# Nanobody substitutions against a Barnesiella DUF4286 protein

The target is a DUF4286 domain-containing protein from Barnesiella: MIIFNTTYHADNARKDEFIDWLKESYIPTVVEHGLLREPQLTRIFADNEDEGTSLSLQFKSPDTESLERWHEECGEALLAEMQKRFGDQVLGFSTLLEVIDL

The starting nanobody, numbered sequentially rather than by an antibody scheme: QVQLVESGGALVQPGGSLRLSCAASGFTSPPFLVRWYRQAPGKEREWVAGMDIIVGLTSYEDSVKGRFTISRDDARNTVYLQMNSLKPEDTAVYYCNVYSSKQYWGQGTQVTVSS

Predicted complex (target, then binder):
């Protein structure tokens, strides 16, 4: 089980619009596609909040192959749409987390 | 001191190919995101392609999808933009953009597609 985490840094002027777009379009599209599941959107507390707002969006993926397939079938188009809509006012980078059972 | 240096811009005929390079140096932390932008005369700078360095996911603007490919060479700390099937509308100055602790920009390389 892998968590696909993306950390976004959004200009404060655009953050509400970005959060709304994530909730209304991005997340529903990913969930409807079906390979990534269990979305969680959080705000990251940071020292530089005057310069922008940091968010974490996480999905669960069964494995890296499912994530690669998701990107090919769904994710590339969504990332391109994000860039088209928000330009350099939203920057995102991803990390992969392996779930370790407690 | 951080430096981004683009190269590979040239004059090429329609249907031709070019490979742009973005060589990075002076970073104290690894880059997370690399992007290519372009600016045609009299137009605003527009996003062309991007790569999330950590997971290797790529994305492209609709008009270049299938023709342009972003890639990297970790050993040389260099990112490439392979441009195939070039059209006159691809004529622009191409810029490399890197995000690590903040955004960094190169000075650009001129691509001209003309017969």
């Amino acid at each position: 089980m892998i968590i696909f985490n993306t950390t976004y840094h959004a200009d404060n002027a655009r953050k509400d619009e970005f959060i709304d777009w994530l909730k209304e379009s991005y997340i529903p599209t990913v969930v409807e596609h079906g390979l990534l599941r269990e979305p969680q959107l959080t705000r990251i507390f940071a020292d530089n909040e005057d310069e922008g707002t940091s968010l974490s969006l996480q999905f669960k993926s069964p494995d890296t192959e499912s994530l690669e397939r998701w990107h090919e079938e769904c994710g590339e188009a969504l990332l391109a749409e994000m860039q088209k809509r928000f330009g350099d006012q939203v920057l995102g980078f991803s990390t992969l987390l392996e779930v370790i059972d407690l | 001191q951080v430096q981004l240096v683009e190269s590979g811009g040239a004059l090429v005929q329609p249907g031709g190919s070019l490979r742009l390079s973005c060589a990075a140096s002076g970073f104290t932390s690894p880059p997370f995101l690399v992007r290519w932008y372009r600016q045609a005369p009299g137009k605003e700078r527009e996003w062309v392609a991007g790569m999330d360095i950590i997971v290797g996911l790529t994305s492209y603007e609709d008009s270049v999808k299938g023709r342009f490919t972003i890639s990297r060479d970790d050993a040389r700390n260099t990112v490439y933009l392979q441009m195939n099937s070039l059209k006159p509308e691809d004529t622009a100055v191409y810029y490399c953009n890197v995000y690590s602790s903040k955004q960094y920009w190169g000075q650009g390389t001129q691509v001209t597609v003309s017969s």

Every structure and every effect on binding described here is a computer prediction, not a measurement.

## CDR2 across helix and strand

The first candidate changes the binder's Leu57 to Phe. It is predicted to bind better and becomes the parent, the design on which further substitutions are made. Leucine rests against the target's Phe4 and His71; phenylalanine keeps both and also reaches Leu67 and Glu68. The larger ring probably fills this spot between helix and strand more completely.

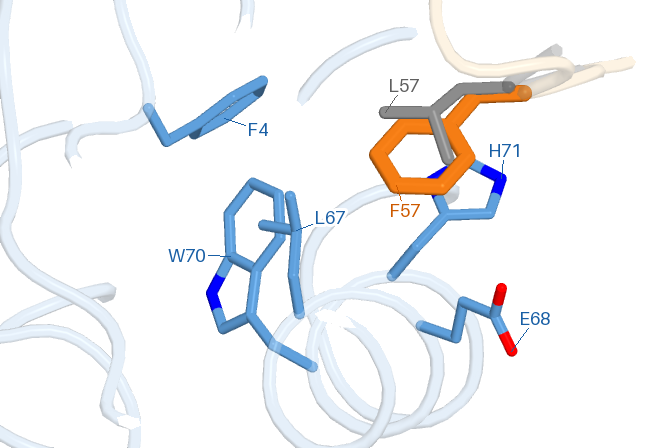
Leu57 to Phe near target Phe4, Leu67, Glu68 and His71, with the old side chain gray, the new one orange and target residues blue. These views use one predicted model apiece and draw its polar contacts as dashes; only those that persist from model to model count as bonds in the text.

Predicted affinity after Asp52 to Glu is about unchanged, so the parent stays. Both acids hydrogen-bond to the target's Ser94, including its backbone. Glutamate gives up packing against that serine, while the binder's Ile54 gains contact with target Thr95. The extra length seems tolerable while the hydrogen bonds survive.

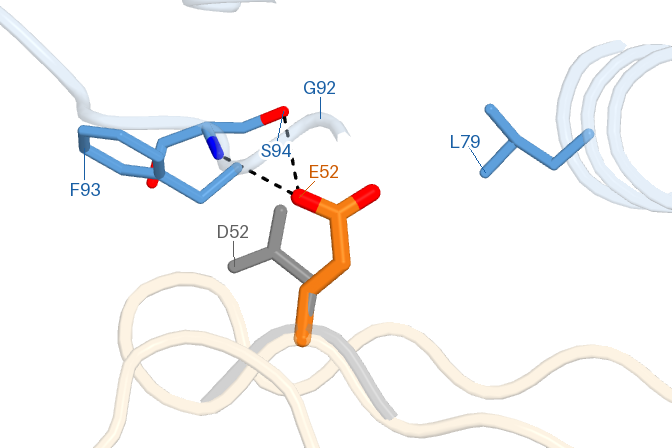
Asp52 to Glu beside target Gly92, Phe93 and Ser94.

Against the parent, Phe57 to Tyr is predicted to make a poorer binder. The model cannot place this candidate reliably, so its contacts are unknown. The added hydroxyl may be hard to accommodate where phenylalanine meets the target's Phe4 and Leu67.

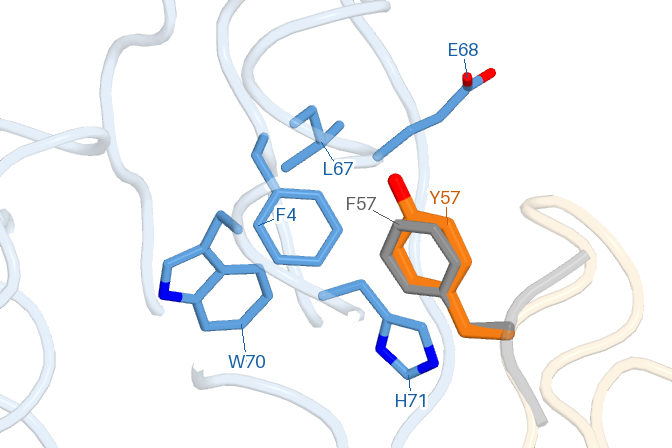
Phe57 to Tyr among target Phe4, Leu67, Trp70 and His71.

The Ser59 to Lys candidate is expected to bind far more weakly than the parent. Serine lies against the target's Leu79, whereas the lysine version finds no convincing binding arrangement. A charge may be unwelcome beside that hydrophobic helix residue.

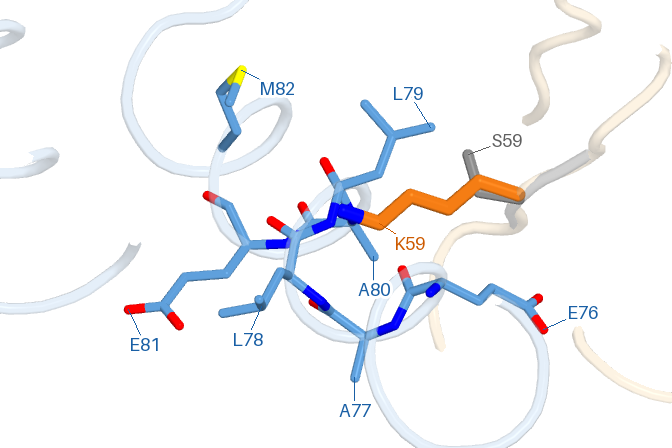
Ser59 to Lys, laid onto the parent's pose, near target Glu76, Leu79 and Ala80.

With Asp52 to Ser, the nanobody is predicted to be a much poorer binder, and its position on the target becomes uncertain. Serine can form hydrogen bonds, but it is short and neutral. It probably cannot reproduce the hold that either acid has on the target's Ser94.

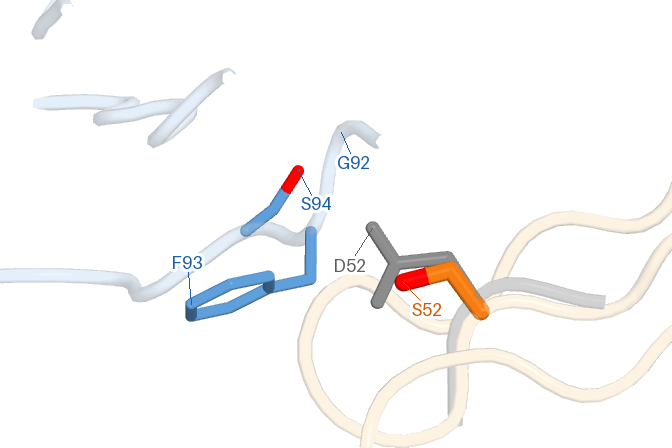
Asp52 to Ser, overlaid on the parent's pose, beside target Gly92, Phe93 and Ser94.

## The Leu79 helix and the neighbouring strand

Swapping Phe32 to Met and Ser59 to Tyr together gives a far stronger binder in the prediction, and this becomes the parent. In CDR1, methionine takes over phenylalanine's contact with the target's Phe93. Tyrosine extends serine's contact with target Leu79 to Ala80 and Gln83. Elsewhere, the binder's framework Tyr37 gains a hydrogen bond to Gln83, and its Phe57 leaves target Glu68. Broader coverage of the helix is a plausible explanation, but this pair cannot apportion the credit.

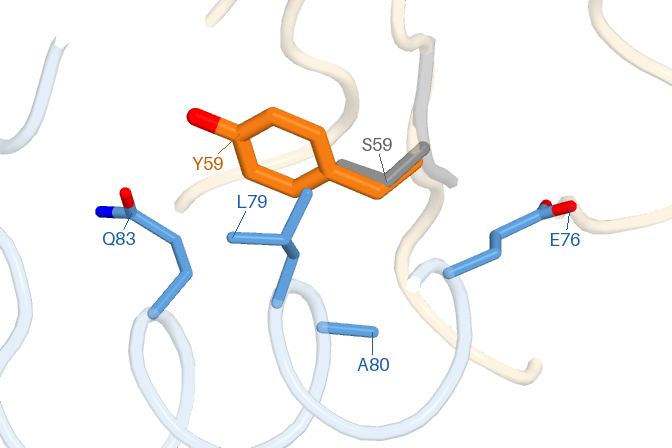
Ser59 to Tyr against target Glu76, Leu79, Ala80 and Gln83.

The candidate combining Asp52 to Phe with Phe57 to Tyr is predicted to bind far worse and is dropped. No dependable complex emerges. Phenylalanine cannot make aspartate's side-chain hydrogen bonds to the target's Ser94, and Tyr57 has already fared poorly alone, so both may contribute.

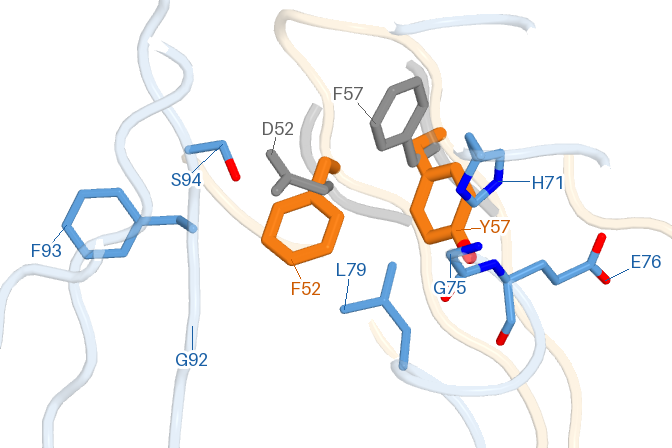
Asp52 to Phe and Phe57 to Tyr, laid onto the parent's pose, near target His71, Leu79, Phe93 and Ser94.

Modelled affinity after Tyr59 to Asp is greatly reduced. Tyrosine covers the target's Leu79, Ala80 and Gln83, while the aspartate candidate cannot be positioned with confidence. With both charges faring badly here, the patch appears to prefer an uncharged partner.

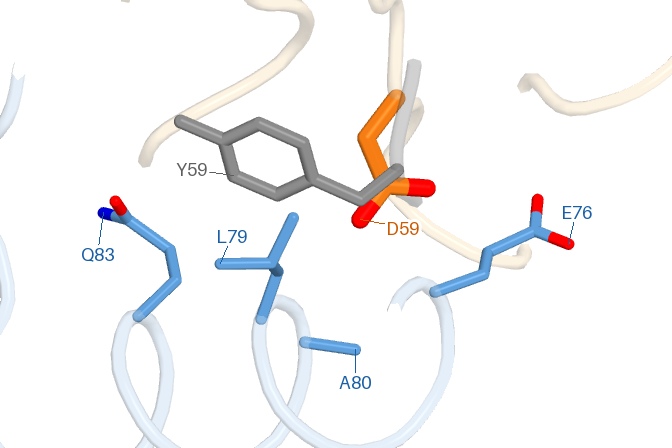
Tyr59 to Asp near target Glu76, Leu79, Ala80 and Gln83.

Relative to the parent, Tyr59 to Ile with Tyr99 to Leu is predicted to weaken binding. Isoleucine touches the target's Glu76 and Leu79 but misses Ala80 and Gln83. In CDR3, Tyr99 hydrogen-bonds to target His9 and packs against His9, Leu91 and Phe93; leucine only grazes Phe93. The binder's Tyr37 also loses target Gln83, and its Trp47 loses Ala80. Either substitution could account for the decline.

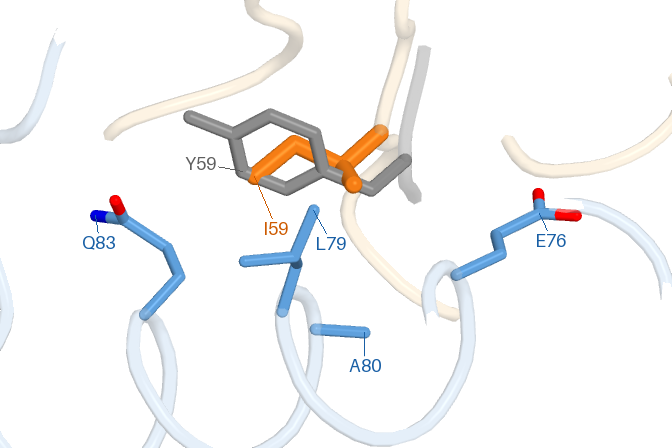
Tyr59 to Ile beside target Glu76, Leu79, Ala80 and Gln83.

Asp52 to Phe, now alone, is expected to bind much more weakly than the parent. Again the model settles on no reliable arrangement. This substitution is thus damaging even without Tyr57, which supports the idea that the target's Ser94 needs a hydrogen-bonding partner more than a hydrophobic one.

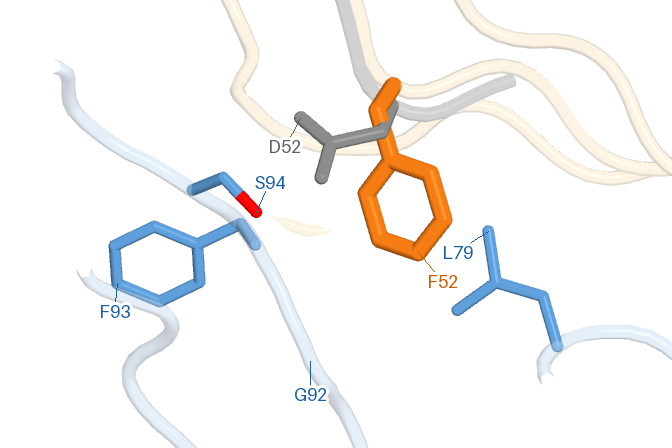
Asp52 to Phe, overlaid on the parent's pose, near target Leu79, Phe93 and Ser94.

## CDR3 and CDR1 around Leu91

Gln103 to Ile, in CDR3, is predicted to give a better binder and is carried forward as the parent. Both side chains lie against the target's Leu91. The partner is the same, so the gain probably comes from matching a leucine with a hydrocarbon side chain instead of a polar amide.

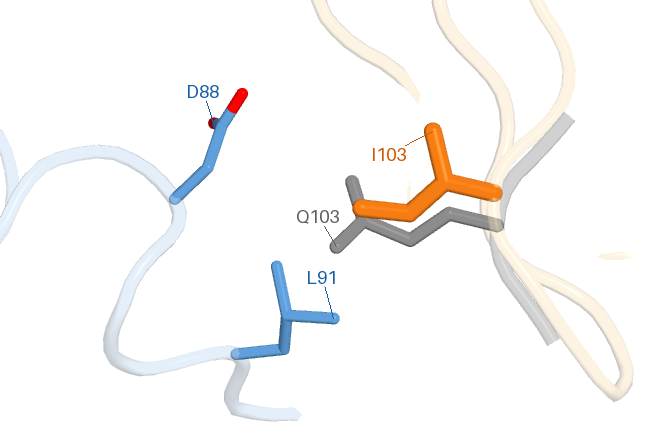
Gln103 to Ile beside target Asp88 and Leu91.

Swapping Leu33 to Ser in CDR1 leaves a far weaker binder in the model. Leucine only brushes the target's Leu91 and Gly92, while serine hydrogen-bonds to the Gly92 backbone. However, the binder's Arg35 gains contact with Leu91 and loses its salt bridge to target Asp88. Binder Tyr37 also loses its hydrogen bond to Asp88, and binder Asp62 its salt bridge to target Lys84. One new bond apparently cannot repay these losses nearby.

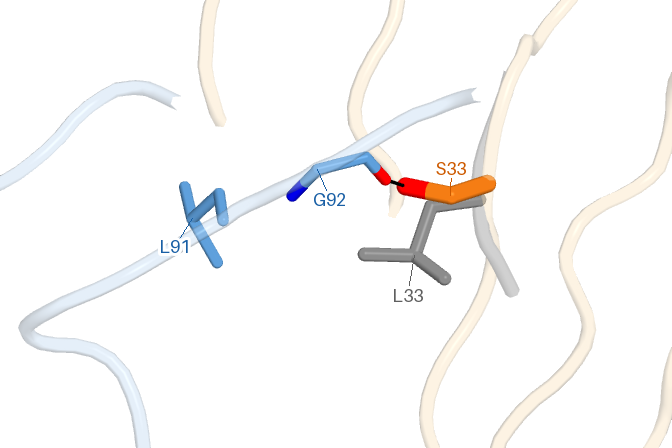
Leu33 to Ser beside target Leu91 and Gly92.

The Leu33 to Phe candidate is predicted to bind worse and is set aside. The ring makes only glancing contact with the target's Gly92. Meanwhile, binder Asp52 stops packing against target Phe93 and Ser94, and binder Tyr99 slips off Phe93. The extra bulk may displace these neighbours.

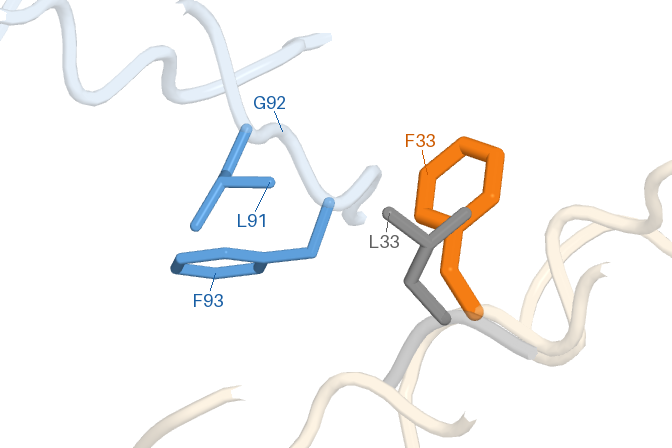
Leu33 to Phe near target Leu91, Gly92 and Phe93.

Computed affinity after Leu33 to Thr is essentially unchanged, and the parent is retained. Threonine skims the target's Gly92 and Phe93; the binder's Trp47 gains target Lys84 while its Tyr99 loses Phe93. Position 33 may mainly support its neighbours, with a medium-sized, branched side chain sufficient for the job.

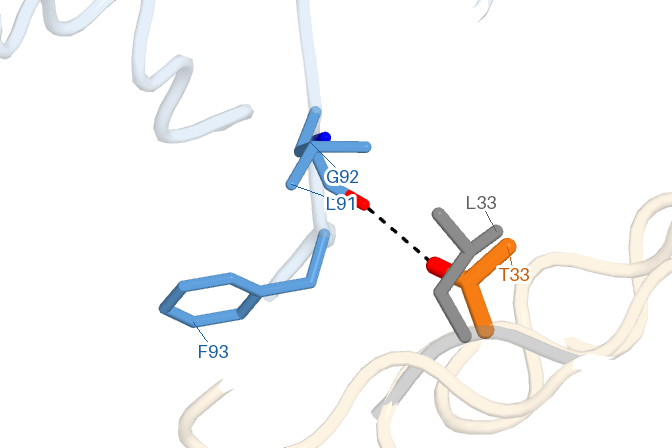
Leu33 to Thr near target Leu91, Gly92 and Phe93.

Compared with the parent, Arg35 to Trp plus Tyr99 to His is predicted to make a far poorer binder. Tryptophan trades the salt bridge with the target's Asp88 for packing against Leu79. Histidine keeps target Phe93 but loses His9 and Leu91. The binder's Tyr59 shifts from target Gln83 toward His71 and Glu76, its Tyr37 loses Asp88, and its Phe57 loses Trp70. Neither substitution can be singled out in so broad a rearrangement.

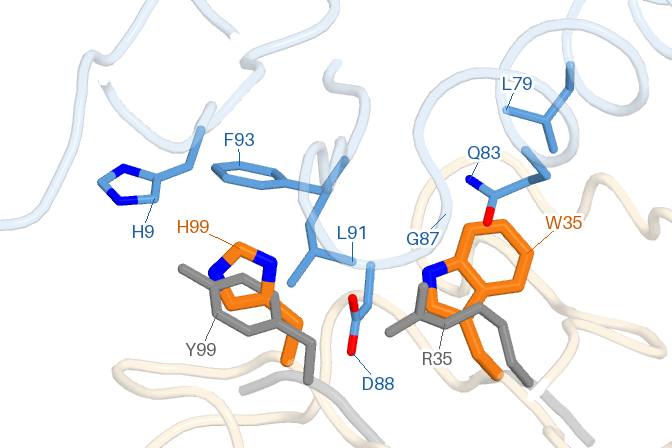
Arg35 to Trp and Tyr99 to His among target His9, Leu79, Asp88, Leu91 and Phe93.

The Tyr99 to Ile candidate is expected to bind more weakly than the parent. Isoleucine retains the target's Leu91 but loses Phe93 and all contact with His9, including the hydrogen bond. Tyrosine seems suited here because its ring spans the hydrophobic pair while its hydroxyl can engage the histidine.

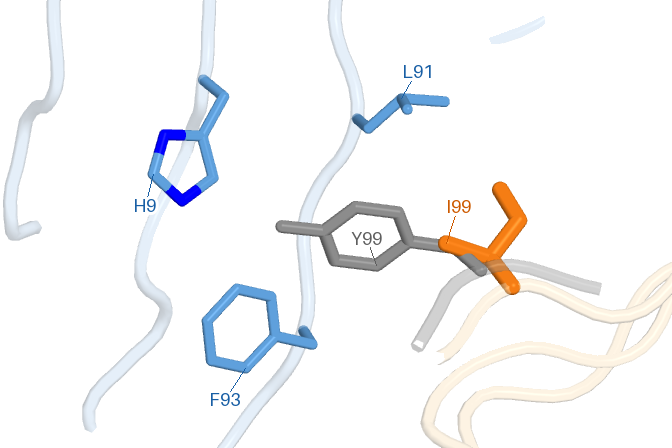
Tyr99 to Ile among target His9, Leu91 and Phe93.

## The surface around Gln83

Tyr59 to Ser, a return to the starting residue, is predicted to give a much poorer binder. Tyrosine packs against the target's Leu79 and Gln83, whereas serine hardly reaches Glu76 and Leu79. New contacts from binder Leu33 to target Gly92 and Phe93 do not compensate. This single change shows that Tyr59 matters in its own right, though the contribution of Met32 remains unknown.

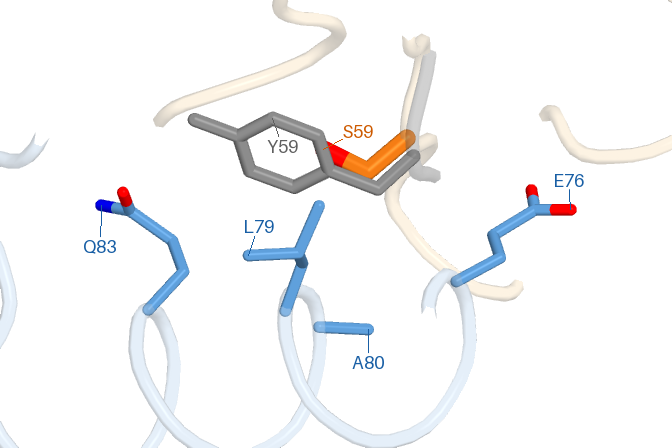
Tyr59 to Ser beside target Glu76, Leu79, Ala80 and Gln83.

Swapping Arg35 to His and Ile54 to Ser leaves an equally good binder in the prediction, so the parent stands. Histidine replaces the salt bridge to the target's Asp88 with a hydrogen bond to Gln83. Serine replaces packing against target Ser94 with a hydrogen bond to its backbone. The binder's Leu33 gains target Leu91, while its Tyr59 loses Gln83. These changes may offset one another, but the salt bridge appears dispensable in this combination.

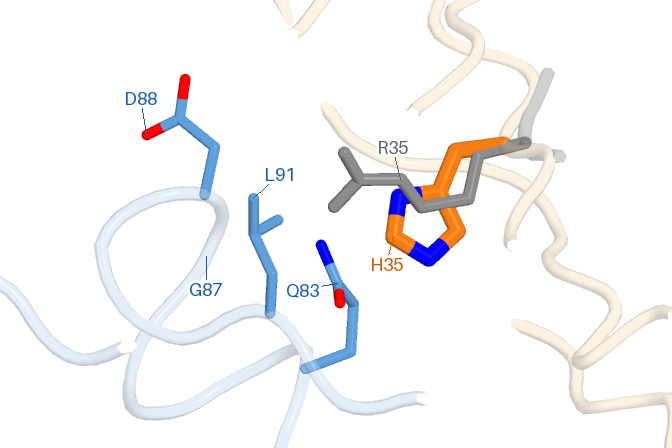
Arg35 to His near target Gln83, Gly87, Asp88 and Leu91.

The candidate with Thr58 to Lys and Tyr59 to Trp is predicted to bind worse and is dropped. Position 58 keeps its hydrogen bond to the target's His71, which uses the binder's backbone. Tryptophan keeps target Leu79 but loses Gln83. A larger ring may fit the helix less well, although the lysine could also be responsible.

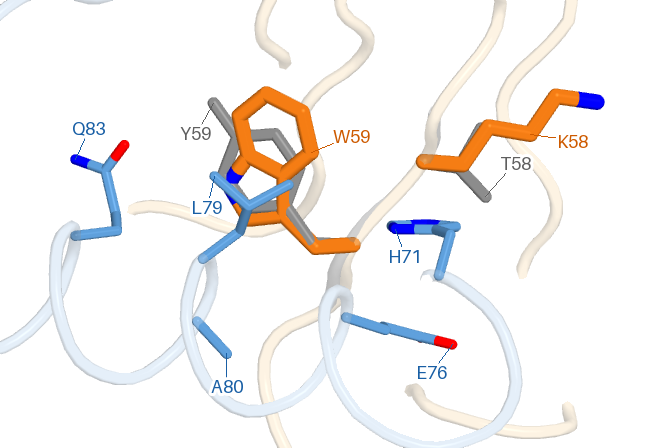
Thr58 to Lys and Tyr59 to Trp near target His71, Glu76, Leu79 and Gln83.

## What the target wants from a binder

The best design carries Phe32 to Met, Leu57 to Phe, Ser59 to Tyr and Gln103 to Ile. Its interface is modelled confidently, and it is predicted to bind far better than the starting nanobody.

Its sequence is: QVQLVESGGALVQPGGSLRLSCAASGFTSPPMLVRWYRQAPGKEREWVAGMDIIVGFTYYEDSVKGRFTISRDDARNTVYLQMNSLKPEDTAVYYCNVYSSKIYWGQGTQVTVSS

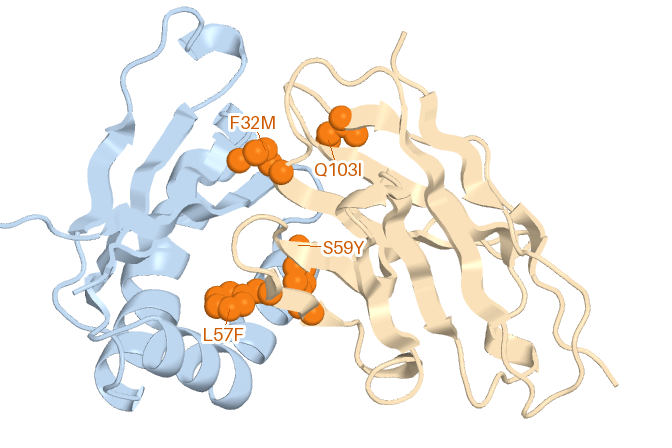
The final complex, with the target pale blue, the binder pale orange and side chains that differ from the start as orange spheres.

In CDR2, the predictions favor an acid at 52 to hydrogen-bond with the target's Ser94, phenylalanine at 57 against Phe4, Leu67, Trp70 and His71, and tyrosine at 59 across Leu79 and Gln83. In CDR3, they favor tyrosine at 99 to span target His9, Leu91 and Phe93, and hydrophobic isoleucine at 103 against Leu91.

Around this core, leucine or threonine serves at binder position 33, and Met32 rests on target Phe93. Polar links join binder Arg35 and Tyr37 to target Asp88, Asp62 to Lys84, and Lys65 to Glu76, though none is tested by a lone substitution.

The predictions argue against serine or phenylalanine at 33 or 52, tyrosine at 57, a charged or very small residue at 59, and isoleucine at 99. They also discourage judging a substitution by its own new contact without checking what its neighbours lose.